# Side-chain changes in a nanobody against a Siphonobacter monooxygenase

The surface this nanobody covers on the antibiotic biosynthesis monooxygenase from Siphonobacter comprises a helical stretch, the loop that follows it and the start of a strand. All structures and binding effects here are model predictions, and experiments might show otherwise.

Target sequence: MYPSMNSSDESHLIITIQSKPEHQTQIRELLLAQVDPIRREAGCLYYNLFQPTEDLHTFIILTGWATKEALDVHQSQPQAIRVVGQLTPLLARPIQSLSTRRLSENPV

Starting nanobody: QVQLVESGGGLVQAGGSLRLSCAASGFLFRFYSMGWYRQAPGKEREFVAAIRKIDGSTYYADSVKGRFTISRDNAKNTVYLQMNSLKPEDTAVYYCAVMFQAEGEELRRADYWGQGTQVTVSS

Predicted complex (target, then binder):
């Protein structure tokens, strides 16, 4: 399927999740379980989970959404709220995010 | 990095109104409770108001109840404090705060602070 052609409406985020040392396995399992369901949500262009090779307590999500509204709907869903609630006591700090703009063309 | 930037402070006569804003960035704003605290010269920082994540329920210190209103706009990552019927006792630096470690929703504990904005209420 060809993703959205309207890049000015897109919302792209780099999300950083920093676990308390004793909780990294629980967080990894929680986050992995969300990947496929989130990828199937309307307007999700990509949702990819990473871990720095030299830092096992950090998780990085690269995610893009066809519109700001699609991202808002995703973040308003009961499951998203529940997962953040489950994560919060396990984290060293608030979930960090950086809004970005896509500069390169989408793959065709 | 969590960033909180307060604005809207200034000098106002007793009985007047001010609206403070707090622009938040660097974190998933909608998933965190937010608050306002203040510090008068020579005093400890004290709680003013908080607004919960998700349901937006609000909480106020007794000294400001009925006069101040906290609100948030998740689309703009912004928290507001509408201050009406201002008194000289409201003179302080006002700080925006993020309430991390929301287990039990301890609204009096804040983990991240802005730089503050000065509010001065003249008699």
């Amino acid at each position: 399927m060809y993703p959205s052609m309207n890049s000015s409406d897109e919302s792209h985020l780099i999300i950083t999740i920093q676990s308390k040392p004793e909780h990294q396995t629980q967080i990894r399992e929680l986050l992995l379980a969300q990947v496929d369901p989130i990828r199937r949500e309307a307007g999700c262009l990509y949702y990819n989970l990473f871990q720095p090779t030299e830092d096992l307590h950090t998780f990085i999500i690269l995610t893009g959404w066809a519109t700001k509204e699609a991202l808002d709907v995703h973040q308003s869903q009961p499951q998203a709220i529940r997962v953040v609630g489950q994560l919060t006591p396990l984290l060293a700090r608030p979930i960090q995010s950086l809004s970005t703009r896509r500069l390169s063309e989408n793959p065709v | 990095q969590v960033q909180l930037v307060e604005s809207g402070g200034g000098l106002v006569q007793a009985g007047g109104s001010l609206r403070l804003s707090c622009a938040a960035s660097g974190f998933l704003f909608r998933f965190y409770s937010m608050g306002w605290y203040r510090q008068a010269p020579g005093k400890e920082r004290e709680f003013v108001a908080a607004i919960r994540k998700i349901d937006g329920s609000t909480y106020y210190a007794d000294s400001v109840k009925g006069r101040f209103t906290i609100s948030r706009d998740n689309a703009k990552n912004t928290v507001y404090l509408q201050m009406n019927s201002l008194k000289p006792e409201d003179t302080a630096v006002y700080y925006c705060a993020v309430m991390f470690q929301a287990e039990g929703e301890e609204l009096r504990r804040a983990d991240y602070w802005g730089q503050g904005t000065q509010v001065t209420v003249s008699s």

Residues are numbered sequentially along each chain, without an antibody numbering scheme. Every change is in the binder. Each design is built on and compared with the reference, the best design so far.

## 1. Positions 31 and 54

F31->Y alters a CDR1 ring lying against target Q75, I81 and V84, and I54->L a CDR2 contact with target I81. The pair is likely beneficial for binding and becomes the reference. The packing survives, and the new hydroxyl hydrogen-bonds to the target's Q75 backbone. That bond plausibly explains the gain, though L54 may contribute.

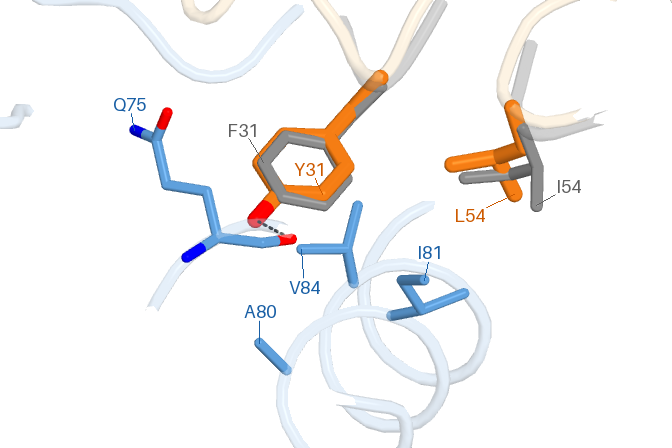
F31->Y and I54->L beside target Q75, I81 and V84, with old side chains gray, new ones orange and target residues blue. Dashes in these pictures mark polar contacts in a single prediction; the discussion ignores those that don't recur across predictions.

## 2. Positions 26, 28 and 100

G26->S and L28->E replace residues whose backbones pair with target S97 and I95, respectively; L28 also packs against both. F100->Y alters the CDR3 ring on the target's L91–P94 loop. Predicted engagement wanes sharply, and no reliable pose emerges. A carboxylate beside nonpolar I95 is one possible cause.

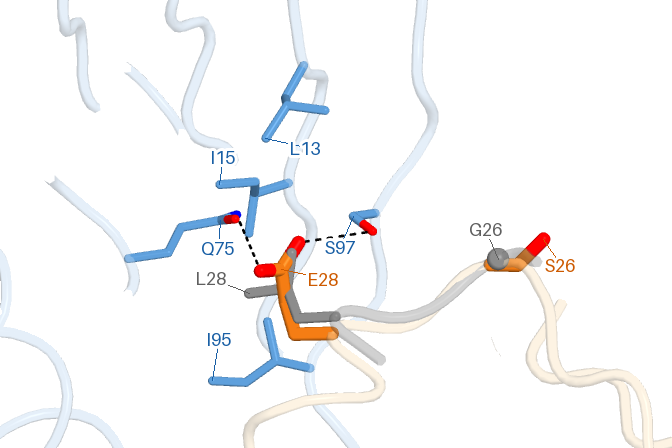
L28->E and G26->S near target I95 and S97.

## 3. Positions 30, 31 and 101

R30->V removes a salt bridge to target D72 and hydrogen bonds to Q75 and S76. Y31->S removes the ring on the helix, and Q101->H an amide bonded to the target's T88 backbone. Following these changes, predicted binding is far weaker. The binder cannot be placed confidently, perhaps because short side chains cannot reach the helix.

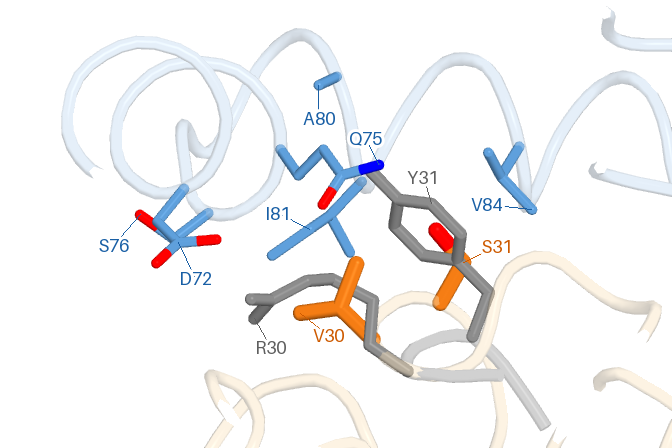
Y31->S and R30->V near target D72, Q75 and I81.

## 4. Positions 31, 100 and 112

Y31->W enlarges the helix contact, F100->D puts charge on the loop contact, and Y112->F trims a residue resting on target P94. The computed verdict is much worse. No dependable complex forms in the model; aspartate may be a poor cover for the loop's nonpolar surface.

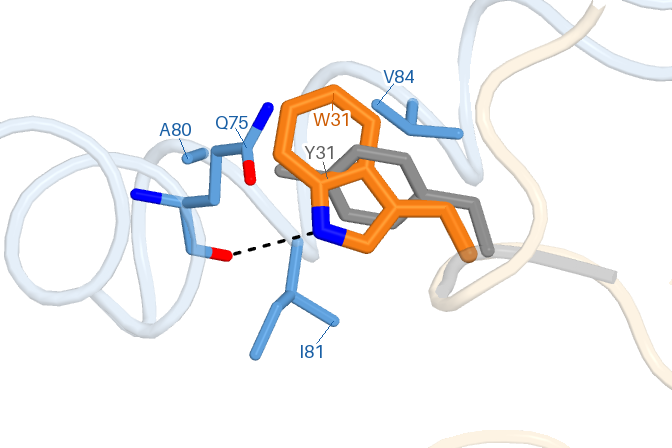
Y31->W beside target Q75, I81 and V84.

## 5. Positions 26 and 112

G26->N adds a side chain where the backbone pairs with target S97, and Y112->E replaces a ring on target P94. This binder is predicted to stick about as well as the reference, which stays. N26 keeps the backbone bond, while E112 finds no steady partner, suggesting that the ring is dispensable.

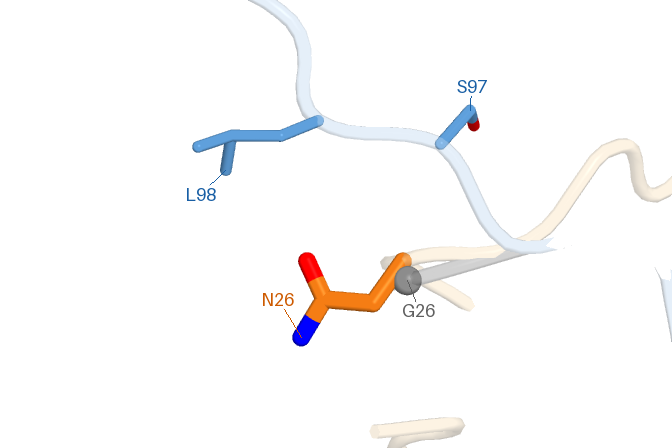
G26->N beside target S97 and L98.

## 6. Positions 27 and 32

F27->V alters a residue whose backbone bonds to target S97. Y32->L removes a ring that lies on target P94 and hydrogen-bonds to the I95 backbone. Together they are likely very detrimental to binding. The pose becomes uncertain; leucine cannot supply tyrosine's hydroxyl bond, and valine may also reshape CDR1.

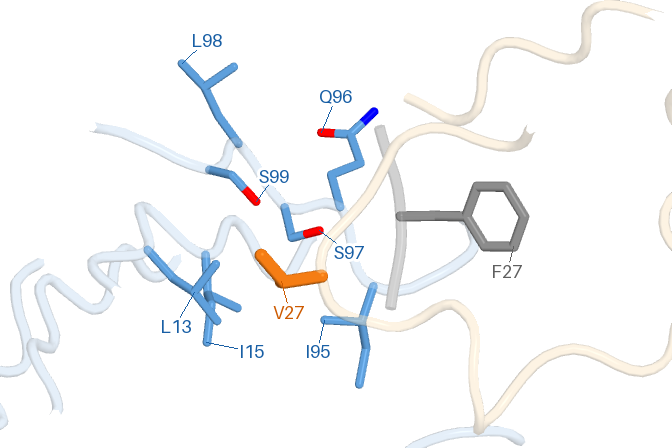
F27->V near target I95, Q96 and S97, laid onto the reference pose.

## 7. Positions 30, 100 and 108

R30->G removes the partner of target D72, F100->A strips the ring from the target loop, and R108->S alters a residue without steady contact. Modelled engagement falls steeply. None of the new residues holds the target. Binder Y32 and V98 gain packing on target I95 and P94, apparently too little to compensate.

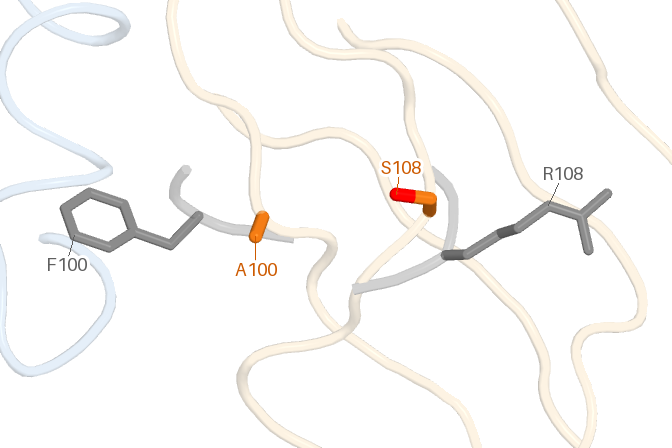
F100->A and R108->S, with the reference binder laid onto the new pose and no target residue near enough to draw.

## 8. Positions 31 and 100

Y31->F removes the hydroxyl bonded to target Q75, while F100->Y adds one to the ring on the L91–P94 loop. Afterwards the binder is expected to bind more weakly. F31 keeps only its packing. Y100 bonds to the target's L91 and R93 backbones but no longer packs on L91 or A92, so polar contacts may not repay lost nonpolar ones.

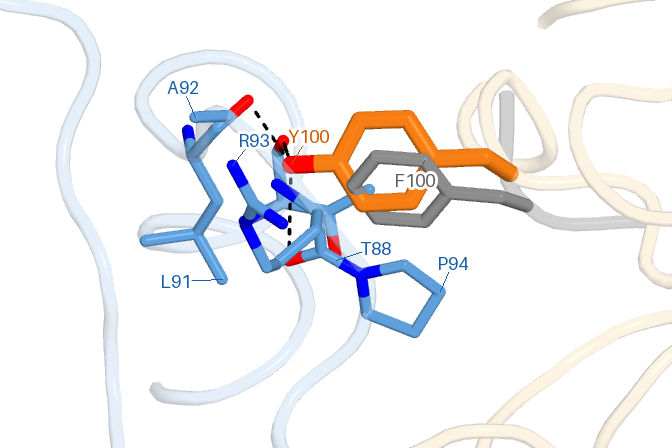
F100->Y against target L91, A92, R93 and P94.

## 9. Positions 27, 30 and 100

F27->L alters the residue bonded to target S97, R30->K the partner of D72, and F100->W the ring on the loop. The predicted verdict is worse. W100 extends its packing to target T88, but L27 only grazes the target, and K30 keeps the salt bridge without the bonds to Q75 and S76. Lysine may lack the hydrogen-bonding breadth of arginine.

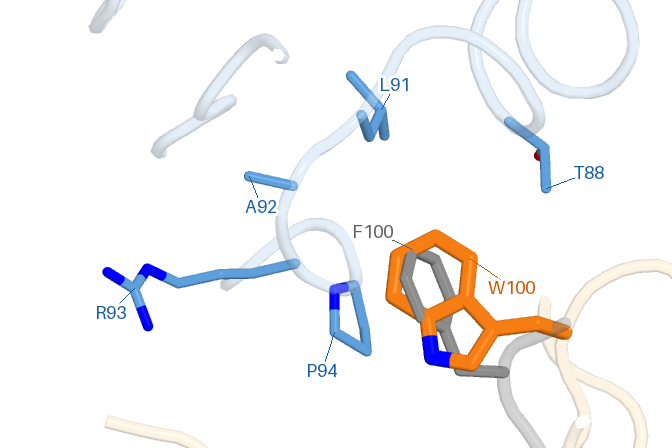
F100->W against target T88 and L91–P94.

## 10. Positions 31 and 100

Y31->F again removes the bond to target Q75, now with F100->M replacing the ring on the loop. This design should stick about as well as the reference, which is retained. F31 keeps its helix packing, and M100 rests on target R93 and P94. Only position 100 differs from design 8, so methionine appears to suit it better than tyrosine.

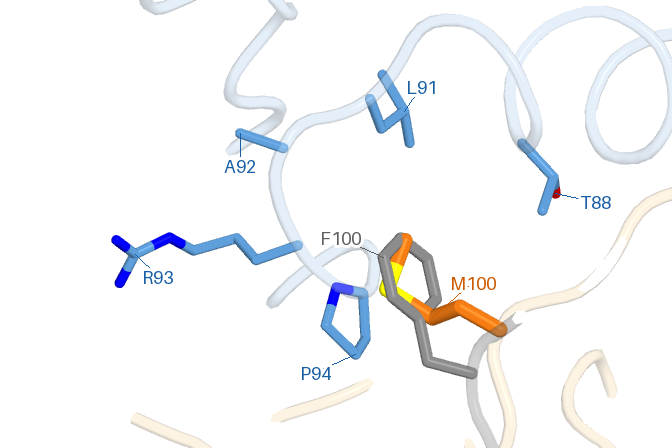
F100->M against target L91–P94.

## 11. Positions 26, 28 and 31

G26->R and L28->V alter the residues paired with target S97 and I95, and Y31->P replaces the ring on the helix. The set is likely to harm binding severely. No trustworthy pose results. Proline both forfeits the ring and constrains the backbone, though its share is not isolated.

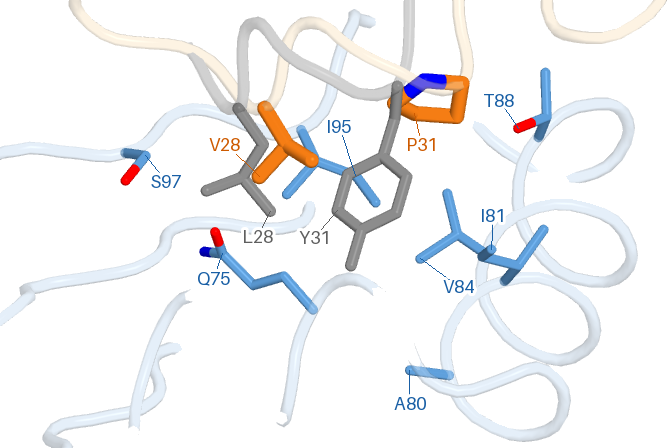
L28->V and Y31->P near target I81, V84 and I95.

## 12. Positions 26 and 32

G26->S alters the backbone partner of target S97, and Y32->N shortens the residue on P94 and I95. Computed engagement drops markedly, leaving the pose unresolved. Since position 26 accepts asparagine in design 5, loss of Y32 is the likelier cause, although serine is not cleared.

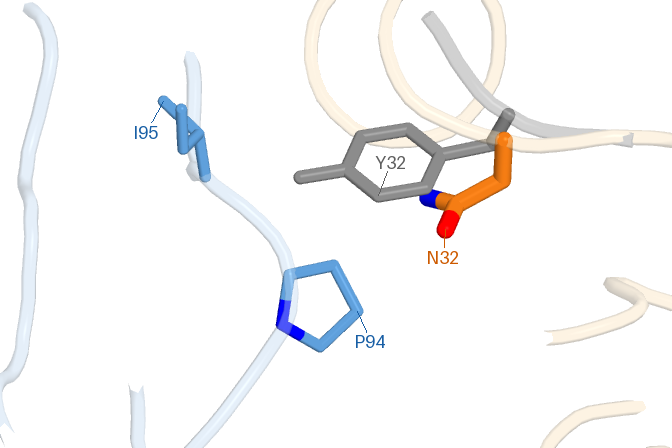
Y32->N near target P94 and I95, laid onto the reference pose.

## 13. Positions 31, 32 and 112

Y31->R, Y32->N and Y112->N replace tyrosines on the target helix, on P94 and I95, and on P94, respectively. Following them, the binder is predicted to bind much more weakly. The model settles on no pose, probably because polar replacements cover these nonpolar patches poorly.

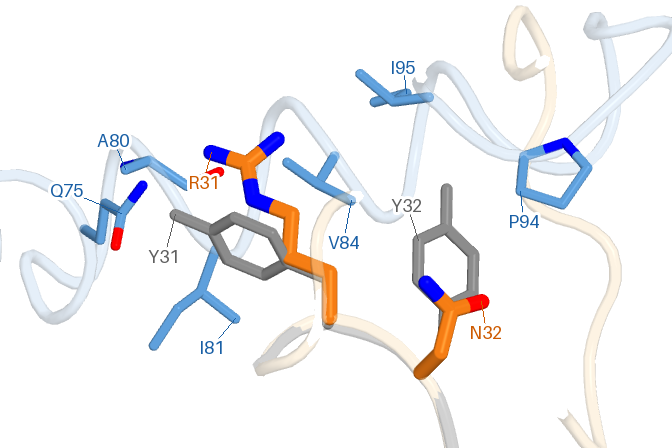
Y31->R and Y32->N near target I81, V84 and P94, laid onto the reference pose.

## 14. Positions 54 and 100

L54->G removes a side chain touching target I81, and F100->M replaces the ring on the loop. The modelled verdict is steady, and the reference stands. M100 packs on target L91, R93 and P94, G54 makes no lasting contact, and binder R30 loses its bond to Q75. Position 54 therefore seems peripheral.

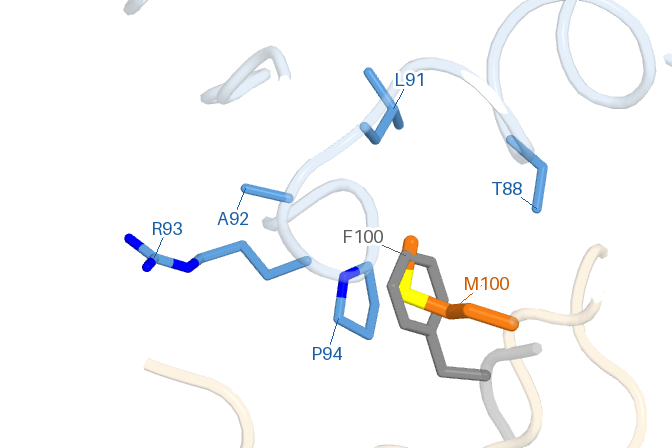
F100->M beside target T88 and L91–P94.

## 15. Positions 26, 27 and 31

G26->S and F27->Q alter the residues bonded to target S97, and Y31->R replaces the ring on I81 and V84. This binder is expected to stick far worse than the reference. Its placement is unreliable; charge on the nonpolar helix face may contribute, as may a disturbed CDR1.

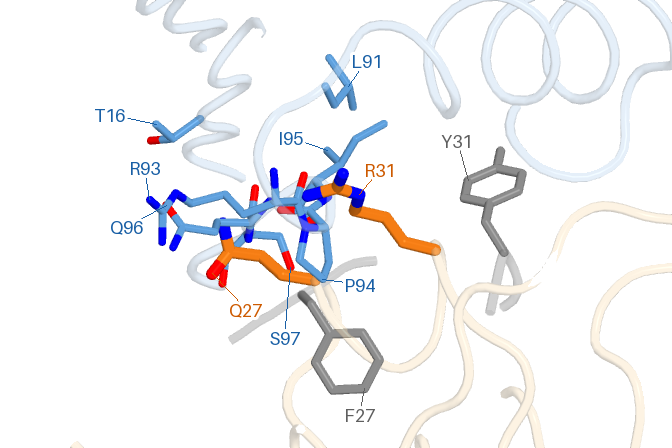
Y31->R and F27->Q with target P94, I95 and S97, laid onto the reference pose.

## 16. Positions 27, 30 and 112

F27->L alters the residue bonded to target S97, R30->I removes the charge facing D72, and Y112->R replaces a ring on P94. The combination is likely detrimental to binding. L27 keeps the backbone bond, I30 merely brushes target Q75, and R112 has no steady contact. Binder D111 gains a salt bridge to target R93, which seemingly cannot offset the loss of R30.

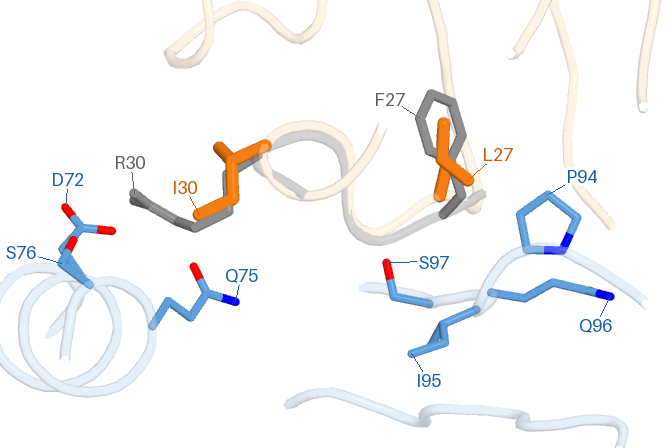
F27->L and R30->I near target D72, Q75 and S97.

## 17. Positions 100, 108 and 112

F100->M and Y112->E replace rings on the target loop, and R108->K alters a residue without steady contact. Predicted engagement intensifies, making this the new reference. M100 packs on target L91, R93 and P94, while E112 forms a salt bridge with R93 and touches P94. K108 stays free, binder V98 meets P94, and F27 loses its bond to S97. M100 and E112 each appeared in neutral designs, so the charge pair may depend on their combination.

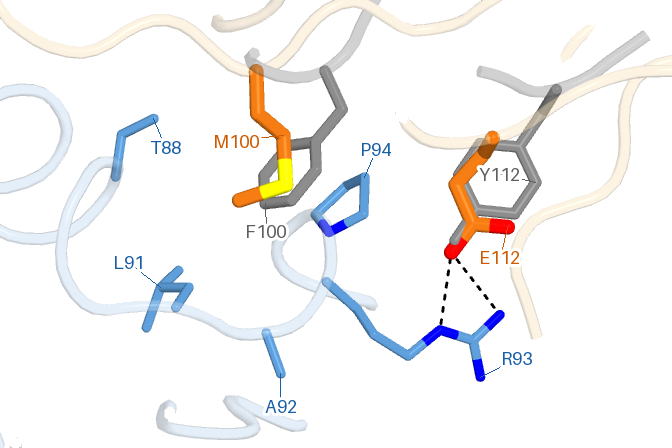
F100->M and Y112->E against target L91, R93 and P94.

## 18. Positions 27 and 31

F27->L alters a ring now resting on target P94, and Y31->P removes the contact with Q75, I81 and V84. After these changes, expected binding is far weaker, with no credible pose. Designs 9 and 16 retain a pose with L27, which points to the proline.

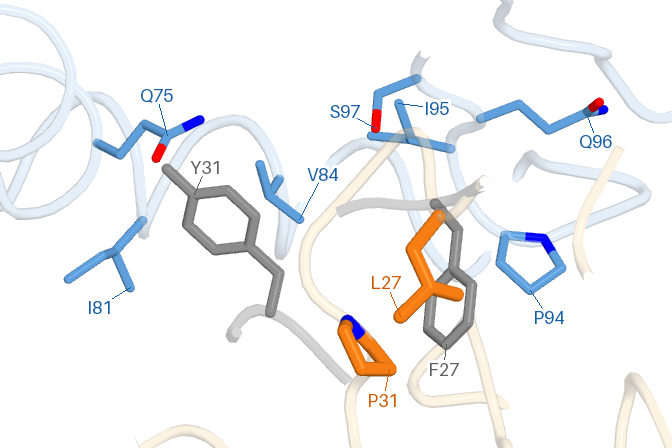
Y31->P and F27->L near target I81, V84 and P94, laid onto the reference pose.

## 19. Positions 26, 53 and 101

G26->N alters the backbone partner of target S97, K53->P a CDR2 residue without steady contact, and Q101->G one that now only skims target T88. The computed verdict is improved, and the changes are kept. N26 preserves the backbone bond, while P53 and G101 make no steady contact. Binder Y32 gains packing and a hydrogen bond with target T88, and M100 reaches A92. The effect looks indirect, perhaps through loop shape, and cannot be assigned to one change.

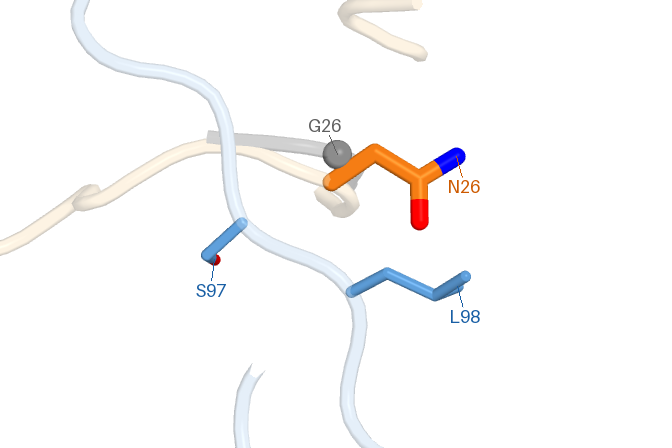
G26->N next to target S97 and L98.

## The resulting binder

Design 19 is the best overall, with a confidently modelled interface and far better predicted binding than the start. It carries G26->N, F31->Y, K53->P, I54->L, F100->M, Q101->G, R108->K and Y112->E.

Final nanobody: QVQLVESGGGLVQAGGSLRLSCAASNFLFRYYSMGWYRQAPGKEREFVAAIRPLDGSTYYADSVKGRFTISRDNAKNTVYLQMNSLKPEDTAVYYCAVMMGAEGEELKRADEWGQGTQVTVSS

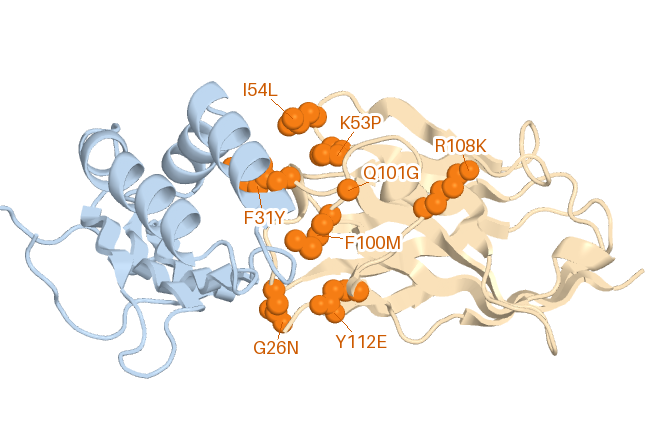
The final complex, with the target pale blue, the binder pale orange and side chains that differ from the start as orange spheres.

## What the target wants

The predictions favor a binder whose CDR1 spans helix and strand. On the helix, they favor arginine at binder position 30 for target D72, Q75 and S76, and tyrosine, or possibly phenylalanine, at 31 over I81 and V84. Toward the strand, the backbones of binder 26 and 28 pair with target S97 and I95, with leucine at 28 adding packing. Binder Y32 links target T88, P94 and I95.

On the target loop, the predictions favor a nonpolar methionine or phenylalanine at binder position 100, with methionine best accompanied by glutamate at 112 facing target R93. Binder positions 54 and 108 appear less demanding.

They disfavor designs that replace F27, L28, R30 or Y32, put proline, serine, arginine or tryptophan at 31, or make position 100 small or polar. Because these changes were tested in groups, each individual warning remains an inference.